The patch of target surface at stake here is greasy in the middle and charged around the edge. F33 and Y35 offer aromatic rings on a loop, P69 lies on another, and glycines G9, G10 and G30 leave backbone exposed. Around them sit the positive charges K8, K13 and K67 and the negative charges D31 and E37. The target is a lipoate–protein ligase from Euryarchaeota, possibly one domain of it.

Target sequence: MIVEHKAKGGLIKFDIEIENSKIKDLKITGDFFIYPEDSVLDLENKLKAKTEKESIKAIEEFLSDVKAPGINLEDFRKIFKKAFEEKNVIQSD

The binder is a 76-residue minibinder. Its first helix crosses F33, Y35, K67 and P69, its third helix reaches F33, and the loop before its fourth helix runs beside G30. This is the first incumbent, the design to beat.

Starting binder: SLEEYKLILVDLWEAVLDIESVDEIRKKADELGKERGVPEKIRKKMVDFLVAKSQGLLPPDEPNGLKAMDKVLENN

The predicted pose of the binder on its target:
Amino acid sequence: MIVEHKAKGGLIKFDIEIENSKIKDLKITGDFFIYPEDSVLDLENKLKAKTEKESIKAIEEFLSDVKAPGINLEDFRKIFKKAFEEKNVIQSD
Amino acid sequence: SLEEYKLILVDLWEAVLDIESVDEIRKKADELGKERGVPEKIRKKMVDFLVAKSQGLLPPDEPNGLKAMDKVLENN
Repeated sequence: MIVEHKAKGGLIKFDIEIENSKIKDLKITGDFFIYPEDSVLDLENKLKAKTEKESIKAIEEFLSDVKAPGINLEDFRKIFKKAFEEKNVIQSD
Repeated sequence: SLEEYKLILVDLWEAVLDIESVDEIRKKADELGKERGVPEKIRKKMVDFLVAKSQGLLPPDEPNGLKAMDKVLENN
């Protein structure tokens, strides 16, 4: 499932699989700048098996440890909300 | 080093991300890059990259937009 959110600092794209209300797999791409560069890959791994609520808590910690101009917690709240809401829509006819 | 230039690039983006005018983005980014000691050749590439980013012209398929800078700097 692909979801996108345009933050002030750039486009954020999730390629996400959700199973049992938990993240099964996640790839984060976009034209955003986040430094250190490899920290996004670490974030992807940390988010596996987390619920939406647990993911937001992990994002708060992540953002405190990185430089991410124009990307804030609310941007991640919006894209996670899209992903979990879109999963519910697909499952309901 | 490449890592130092990526950190500088992030700082320049933070300084210009609220600017709408391309001409003002170029002037501000170049000025700050010069203050940080970035050589003119590399500074021109950084400024062009930030302008492209501001216009939504960077491909959104990289794991991080900073990754796209690798190819820009390799051609030097």

Every structure and every binding effect described here is computed; none has been measured.

## Position 10: valine to tyrosine

V10 sits on the binder's first helix, against F33, K67 and P69 of the target. What happens if the substitution V10Y puts a large aromatic ring with a hydroxyl there?

The modelled interaction gets far weaker, so the incumbent keeps its valine. Yet Y10 retains all three contacts, adds Y35, and hydrogen-bonds to the backbone of target K67. The contact list doesn't explain the loss; possibly the larger side chain strains a spot that suits a small one.

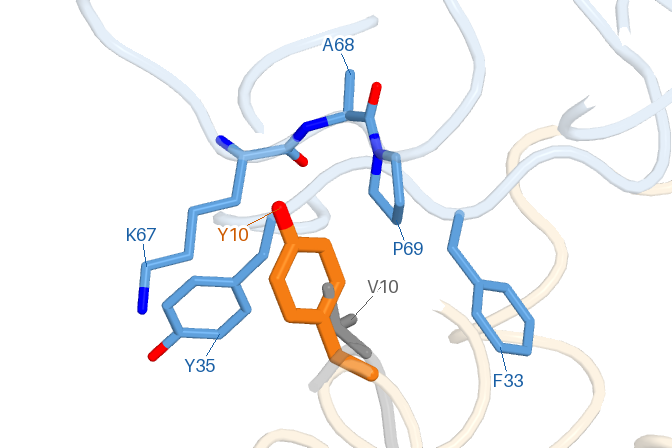
V10Y, with the old side chain in gray, the new one in orange and target residues including F33, Y35, K67 and P69 in blue. Each close-up shows one of several predicted models, with close polar atoms joined by dashes; a bond that most other predictions lack is treated as absent in the text.

## Positions 18, 63 and 70

Binder D18 forms a salt bridge with target K8, P63 brushes several residues including I28 and V40, and D70 lies uncomfortably near E37, another acid. How does D18L/P63G/D70V compare with the incumbent?

It is expected to be a weaker binder and is set aside. L18 still touches K8 but cannot pair with its charge, which may contribute. G63 and V70 make only marginal contacts. Elsewhere V10 loses F33 and E62 loses its backbone bond to G30, while binder K67 gains a salt bridge with D38. The three substitutions can't be separated.

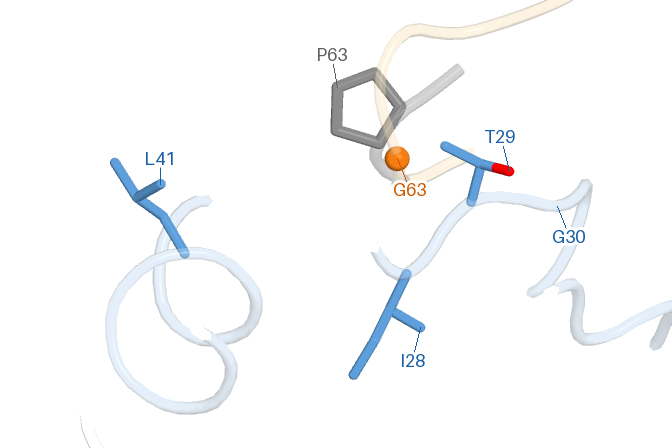
P63G, shown with target residues I28, T29, G30 and L41.

## Positions 9, 53 and 70

L9 leans on F33. K53, on the third helix, also touches F33, and its side chain hydrogen-bonds to the backbone of G9 and D31. D70 again sits near E37. Would L9I/K53E/D70S improve on this?

No: the modelled interaction gets weaker, and the incumbent stays. I9 has no lasting target contact, S70 only grazes E37, and E53 loses both hydrogen bonds. E53 also brings a negative charge close to D31, a plausible source of repulsion, though the blame can't be assigned within the group.

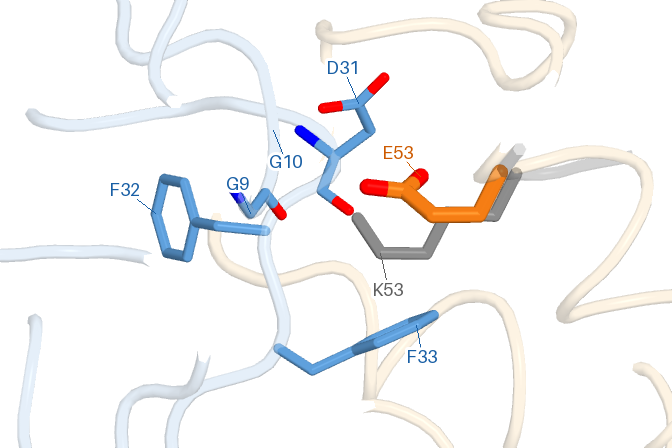
K53E, shown with target residues G9, G10, D31, F32 and F33.

## Position 11: aspartate to tyrosine

D11 on the first helix holds a salt bridge with target K67. If D11Y removes that charge, does the predicted binding follow?

It hardly moves; the variant is modelled as binding about as strongly, and D11 stays. Y11 finds no lasting partner on the target, but binder E14 now forms a salt bridge with target K67. One acid taking over from another may be why so little changes.

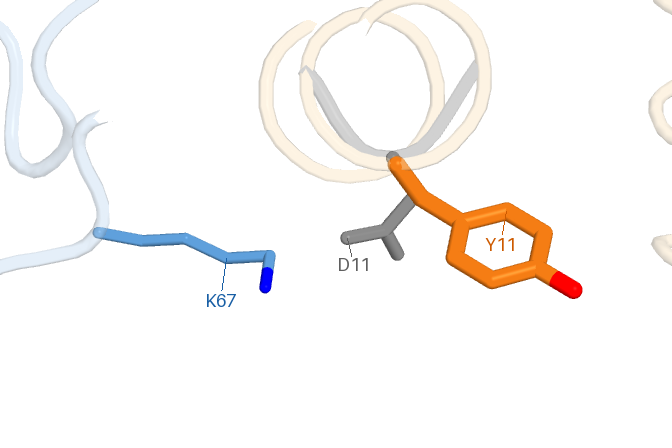
D11Y, shown with target residue K67.

## Position 13: tryptophan to phenylalanine

W13 spreads over G9, F33 and P69. Does W13F, which keeps an aromatic ring but makes it smaller, alter the picture?

The predicted strength is about unchanged, so the incumbent holds its tryptophan. F13 reaches the same three target residues. An aromatic, nonpolar side chain may be enough for this spot, without the full size of tryptophan.

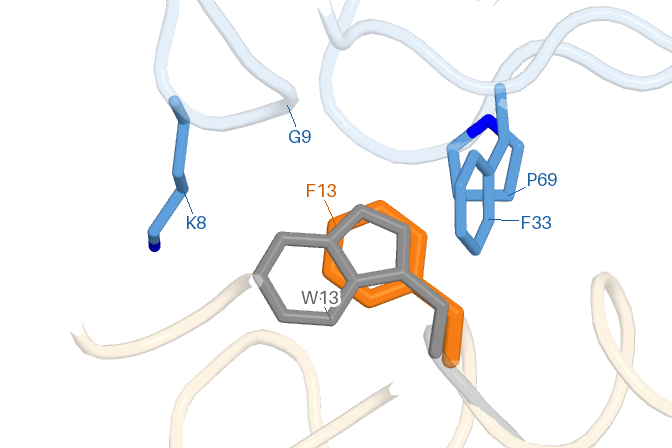
W13F, shown with target residues K8, G9, F33 and P69.

## Position 7: leucine to threonine

L7 rests on Y35 and target K67. What does L7T, a shorter and more polar side chain, do to the interaction?

Very little, according to the model, and L7 is retained. T7 keeps Y35 but gives up K67. Around it, E3 hydrogen-bonds to Y35, E14 forms a salt bridge with target K67, and G65 gains a backbone bond with G30. These polar contacts may offset the lost greasy one.

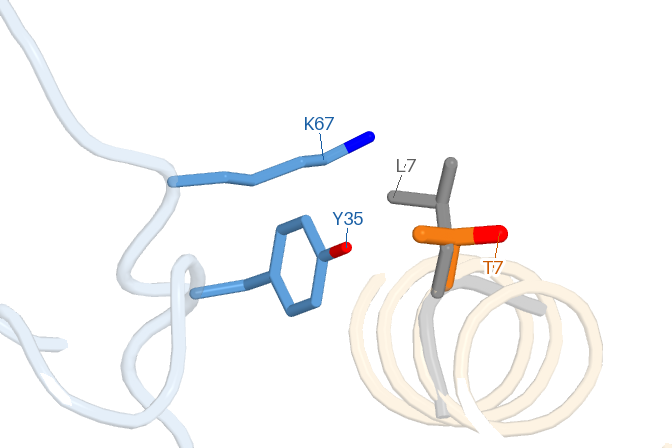
L7T, shown with target residues Y35 and K67.

## Positions 7, 13 and 58

Take the same L7, touching Y35 and target K67, the same W13, against G9, F33 and P69, and L58, a loop residue that only skims D31. Is L7I/W13Y/L58Y a stronger or a weaker binder?

Weaker, by prediction, so none of the three is kept. I7 holds Y35 but not K67, and Y58 still skims D31. Y13 keeps all its neighbors and hydrogen-bonds to the backbone of G9. E3 and binder K67 gain polar contacts too, so the contacts leave the result largely unexplained, and no single substitution can be blamed.

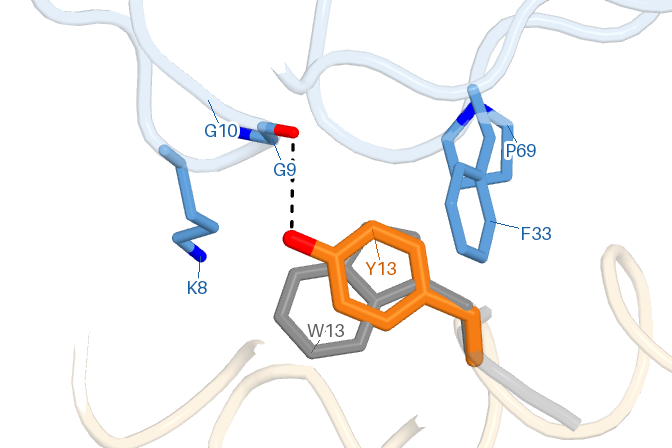
W13Y, shown with target residues K8, G9, G10, F33 and P69.

## Position 17: leucine to methionine

L17, where the first helix gives way to a loop, touches K8 and P69. Does the longer, more flexible methionine of L17M change the prediction?

Not noticeably, and the incumbent remains. M17 keeps both contacts and adds G70, while W13 lets go of G9. Both side chains are nonpolar and similar in size, which probably explains the near tie.

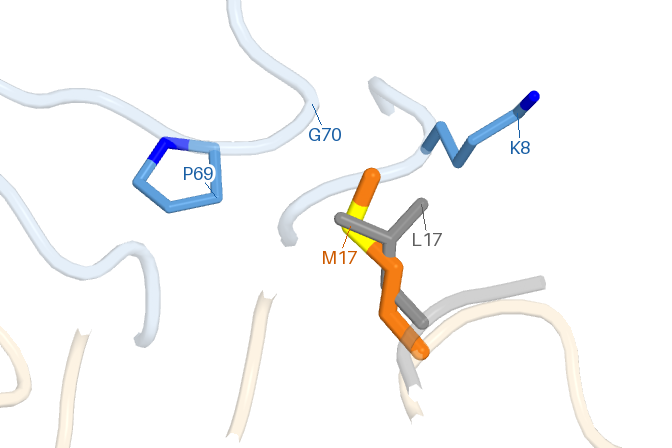
L17M, shown with target residues K8, P69 and G70.

## Positions 3, 53 and 60

E3 lies near E37, acid beside acid. K53 touches F33 and hydrogen-bonds to the backbone of G9 and D31. P60 rests on L11 and G30 and shares a backbone bond with G30. Where does E3H/K53S/P60Q leave the design?

About level with the incumbent, which is kept. H3 merely brushes Y35, and S53 keeps F33 but not its hydrogen bonds. Q60 retains the backbone bond and L11, and adds a hydrogen bond to D31. L58 now reaches F33, while V10 and L50 lose it and N64 loses E37. Gains and losses may roughly cancel.

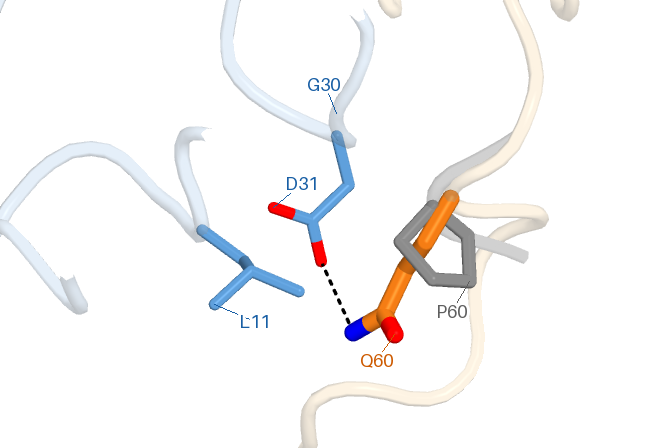
P60Q, shown with target residues L11, G30 and D31.

## Position 59: proline to tyrosine

P59 grazes G30 and D31 from its loop. Could the much larger ring of P59Y find something to hold?

It doesn't appear to: the modelled strength is about the same, and P59 stays. Y59 still only grazes D31, although G65 gains a backbone bond with G30. A side chain with so little target contact probably has little influence.

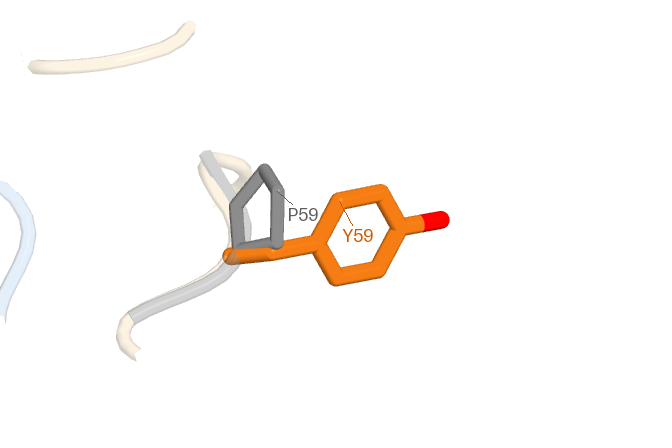
P59Y, with no target residue close enough to be drawn.

## Position 10: valine to glutamine

Back to V10, against F33, K67 and P69. V10Q brings in a long, polar side chain without a ring. Does this one suit the site?

The modelled interaction gets far weaker, and valine survives again. Q10 keeps all three neighbors and hydrogen-bonds to the backbone of target K67, just as Y10 did. The likeliest common thread is that both replacements are larger than valine and place a polar group in a mostly nonpolar spot.

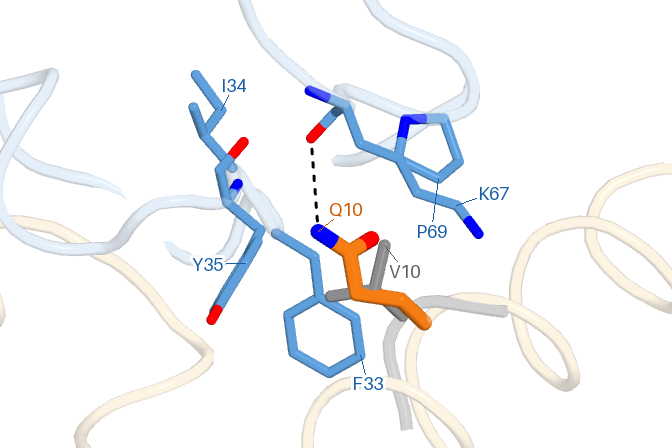
V10Q, shown with target residues F33, I34, Y35, K67 and P69.

## Positions 58, 66 and 67

L66, on the fourth helix, covers F33, Y35 and E37. Its neighbor K67 only skims E37, and L58 only skims D31. What should we expect of L58E/L66K/K67R?

A weaker binder, and the incumbent stands. K66 keeps E37 and forms a salt bridge with D38, but abandons both aromatic rings. R67 loses its slight contact, and P60 loses L11 and its backbone bond. Swapping a greasy side chain for a charged one beside F33 and Y35 is a reasonable suspect, though three substitutions arrive together.

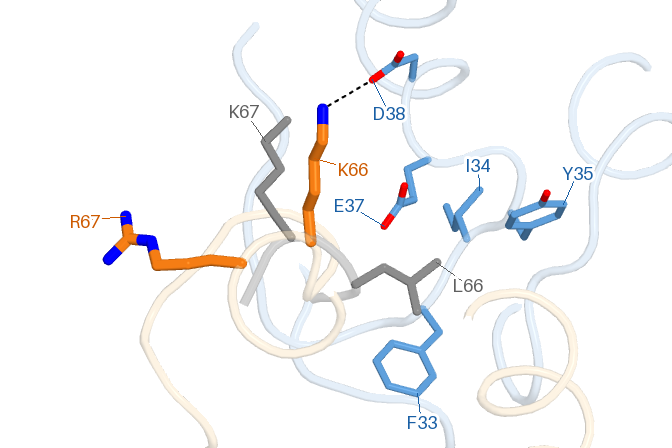
L66K and K67R, shown with target residues F33, I34, Y35, E37 and D38.

## Position 66: leucine to arginine

L66R tests that position alone, again replacing a leucine that covers F33, Y35 and E37. Does a long, positive side chain work here?

The variant is expected to be a weaker binder, so L66 remains. R66 only grazes E37 and L41. M69 moves onto F33 and E37, but L50 loses F33, P60 loses its backbone bond, and D61 loses its salt bridge with K13. Here the loss does belong to position 66, probably because a charged group replaces greasy cover over the rings.

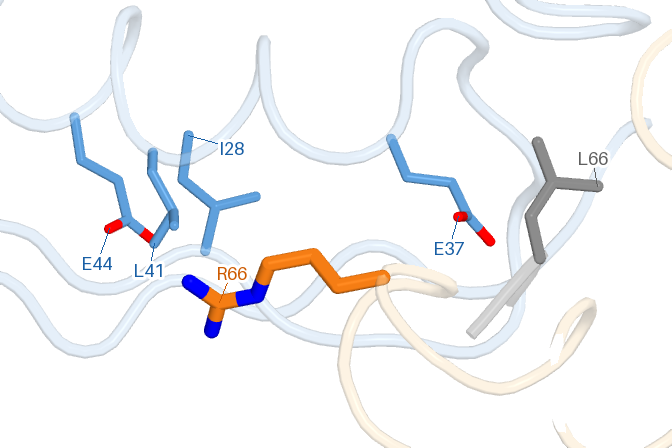
L66R, with the old binder laid onto the new pose, shown with target residues I28, E37, L41 and E44.

## Position 60: proline to alanine

P60 touches L11 and G30 and shares a backbone bond with G30. Can P60A trim the side chain without cost?

It does better than that: the modelled interaction gets stronger, and P60A becomes part of the incumbent. A60 keeps G30 and the backbone bond but loses L11, and P63 now touches L41. Perhaps the smaller side chain is less crowded beside this strand.

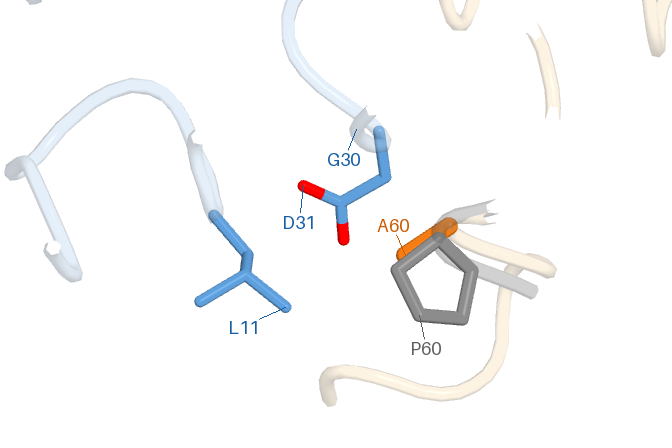
P60A, shown with target residues L11, G30 and D31.

## Position 3: glutamate to tyrosine

In the new incumbent E3 is still near E37, with like charges facing each other. Does E3Y, which removes the charge, help?

The prediction barely shifts, and E3 is kept. Y3 just brushes Y35. Relief from repulsion might have been expected to show, but any such effect seems small here.

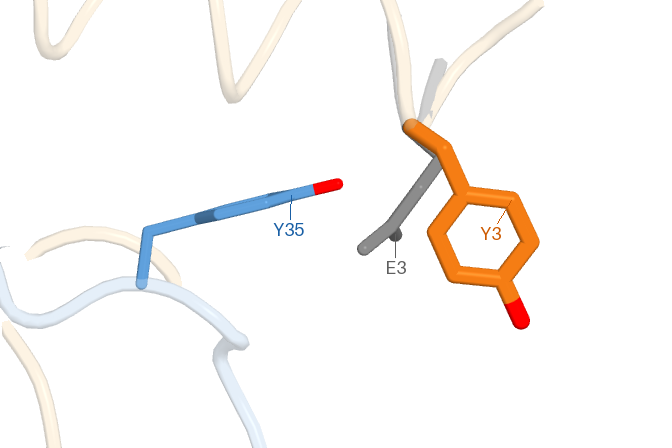
E3Y, shown with target residue Y35.

## Positions 17, 31 and 67

L17 touches K8 and P69, E31 on the second helix touches nothing on the target, and binder K67 now forms a salt bridge with E37. How does L17I/E31K/K67R fare?

It is expected to be a stronger binder, and all three substitutions are carried forward. I17 keeps both contacts and K31 remains away from the target. R67 keeps E37 and adds a salt bridge with D38, while W13 loses G9. The extra charge pairing may help, but the credit can't be divided.

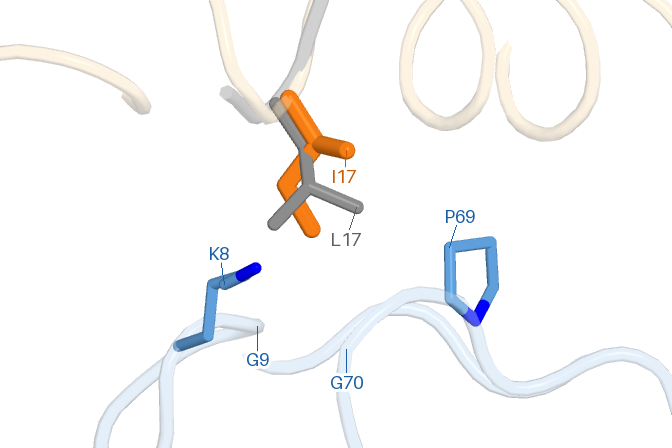
L17I, shown with target residues K8, G9, P69 and G70.

## Position 21: serine to aspartate

S21 lies in a loop with no lasting contact to the target. Does a negative charge there, S21D, matter?

Apparently not; the modelled strength is about equal, and serine stays. D21 makes no lasting contact either, which probably accounts for the result.

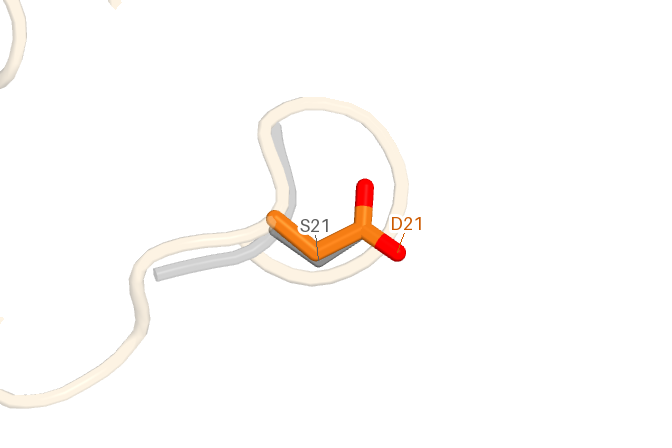
S21D, with no target residue close enough to be drawn.

## Position 49: phenylalanine to isoleucine

F49, on the third helix, rests against F33. What does F49I do by giving up that ring?

The modelled interaction gets stronger, and I49 joins the incumbent. That is surprising on contacts alone: I49 only skims F33, V10 trades F33 for target K67, P63 loses L41, and R67 loses D38. K6 does gain Y35. The contacts don't account for the improvement.

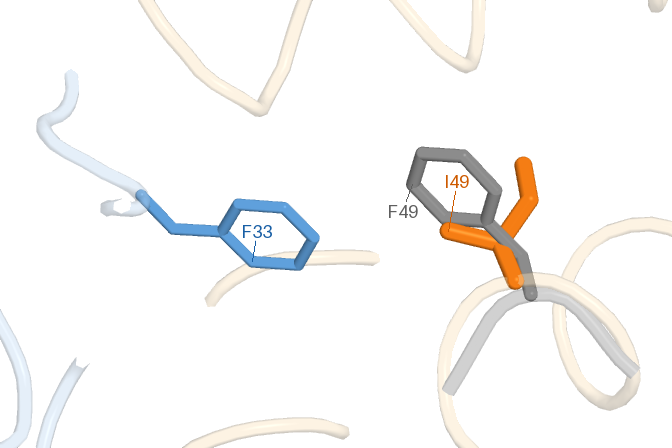
F49I, shown with target residue F33.

## Positions 58, 65 and 67

L58 now touches F33, G65 shares a backbone bond with F32, and R67 forms a salt bridge with E37. Is L58G/G65S/R67K an advance on that?

Far from it: the modelled interaction gets much weaker, and all three are dropped. G58 no longer reaches F33, and K67 only skims E37. S65 keeps its backbone bond, touches D31 and F33, and hydrogen-bonds to the backbone of G30. Losing both a greasy contact and a salt bridge may outweigh those gains, but the shares are unknown.

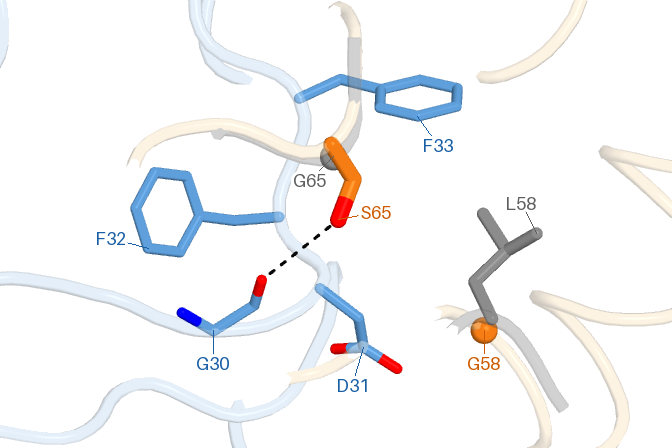
G65S and L58G, shown with target residues G30, D31, F32 and F33.

## What this surface asks of a binder

The best design is therefore the incumbent carrying P60A, L17I/E31K/K67R and F49I, expected to be a far stronger binder than the starting one.

Final binder: SLEEYKLILVDLWEAVIDIESVDEIRKKADKLGKERGVPEKIRKKMVDILVAKSQGLLPADEPNGLRAMDKVLENN

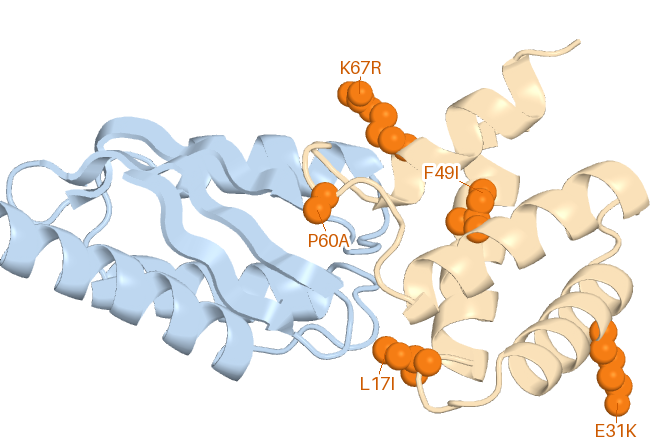
The whole final complex, with the target in pale blue, the binder in pale orange and the side chains that differ from the start as orange spheres.

The predictions favor greasy cover over F33 and Y35. Position 10 carries the clearest demand: keep the small, nonpolar valine, since tyrosine and glutamine both cost a great deal despite good-looking contacts. Position 66 wants leucine; arginine alone weakens the design, and lysine appears in a weaker group. At position 13 phenylalanine does as well as tryptophan, while tyrosine was tried only in a weaker group.

Smaller can be better: alanine suits position 60 beside G30, and isoleucine beats phenylalanine at 49, for reasons the contacts leave open. Position 17 accepts leucine or methionine, and isoleucine came with an improved group.

Around the rim, charge should complement the target. A positive side chain at 67 can pair with E37, and arginine arrived there with a gain, though also once in a weaker group. Acids at 11 and 18 face target K67 and K8, but D11 is replaceable, and D18 was tested only in company. An acid at 53, near D31, looks unwise, though that too rests on a group. Positions 3, 21 and 59 matter little in the single substitutions tried. The broader lesson is that a new hydrogen bond does not by itself make a stronger predicted binder.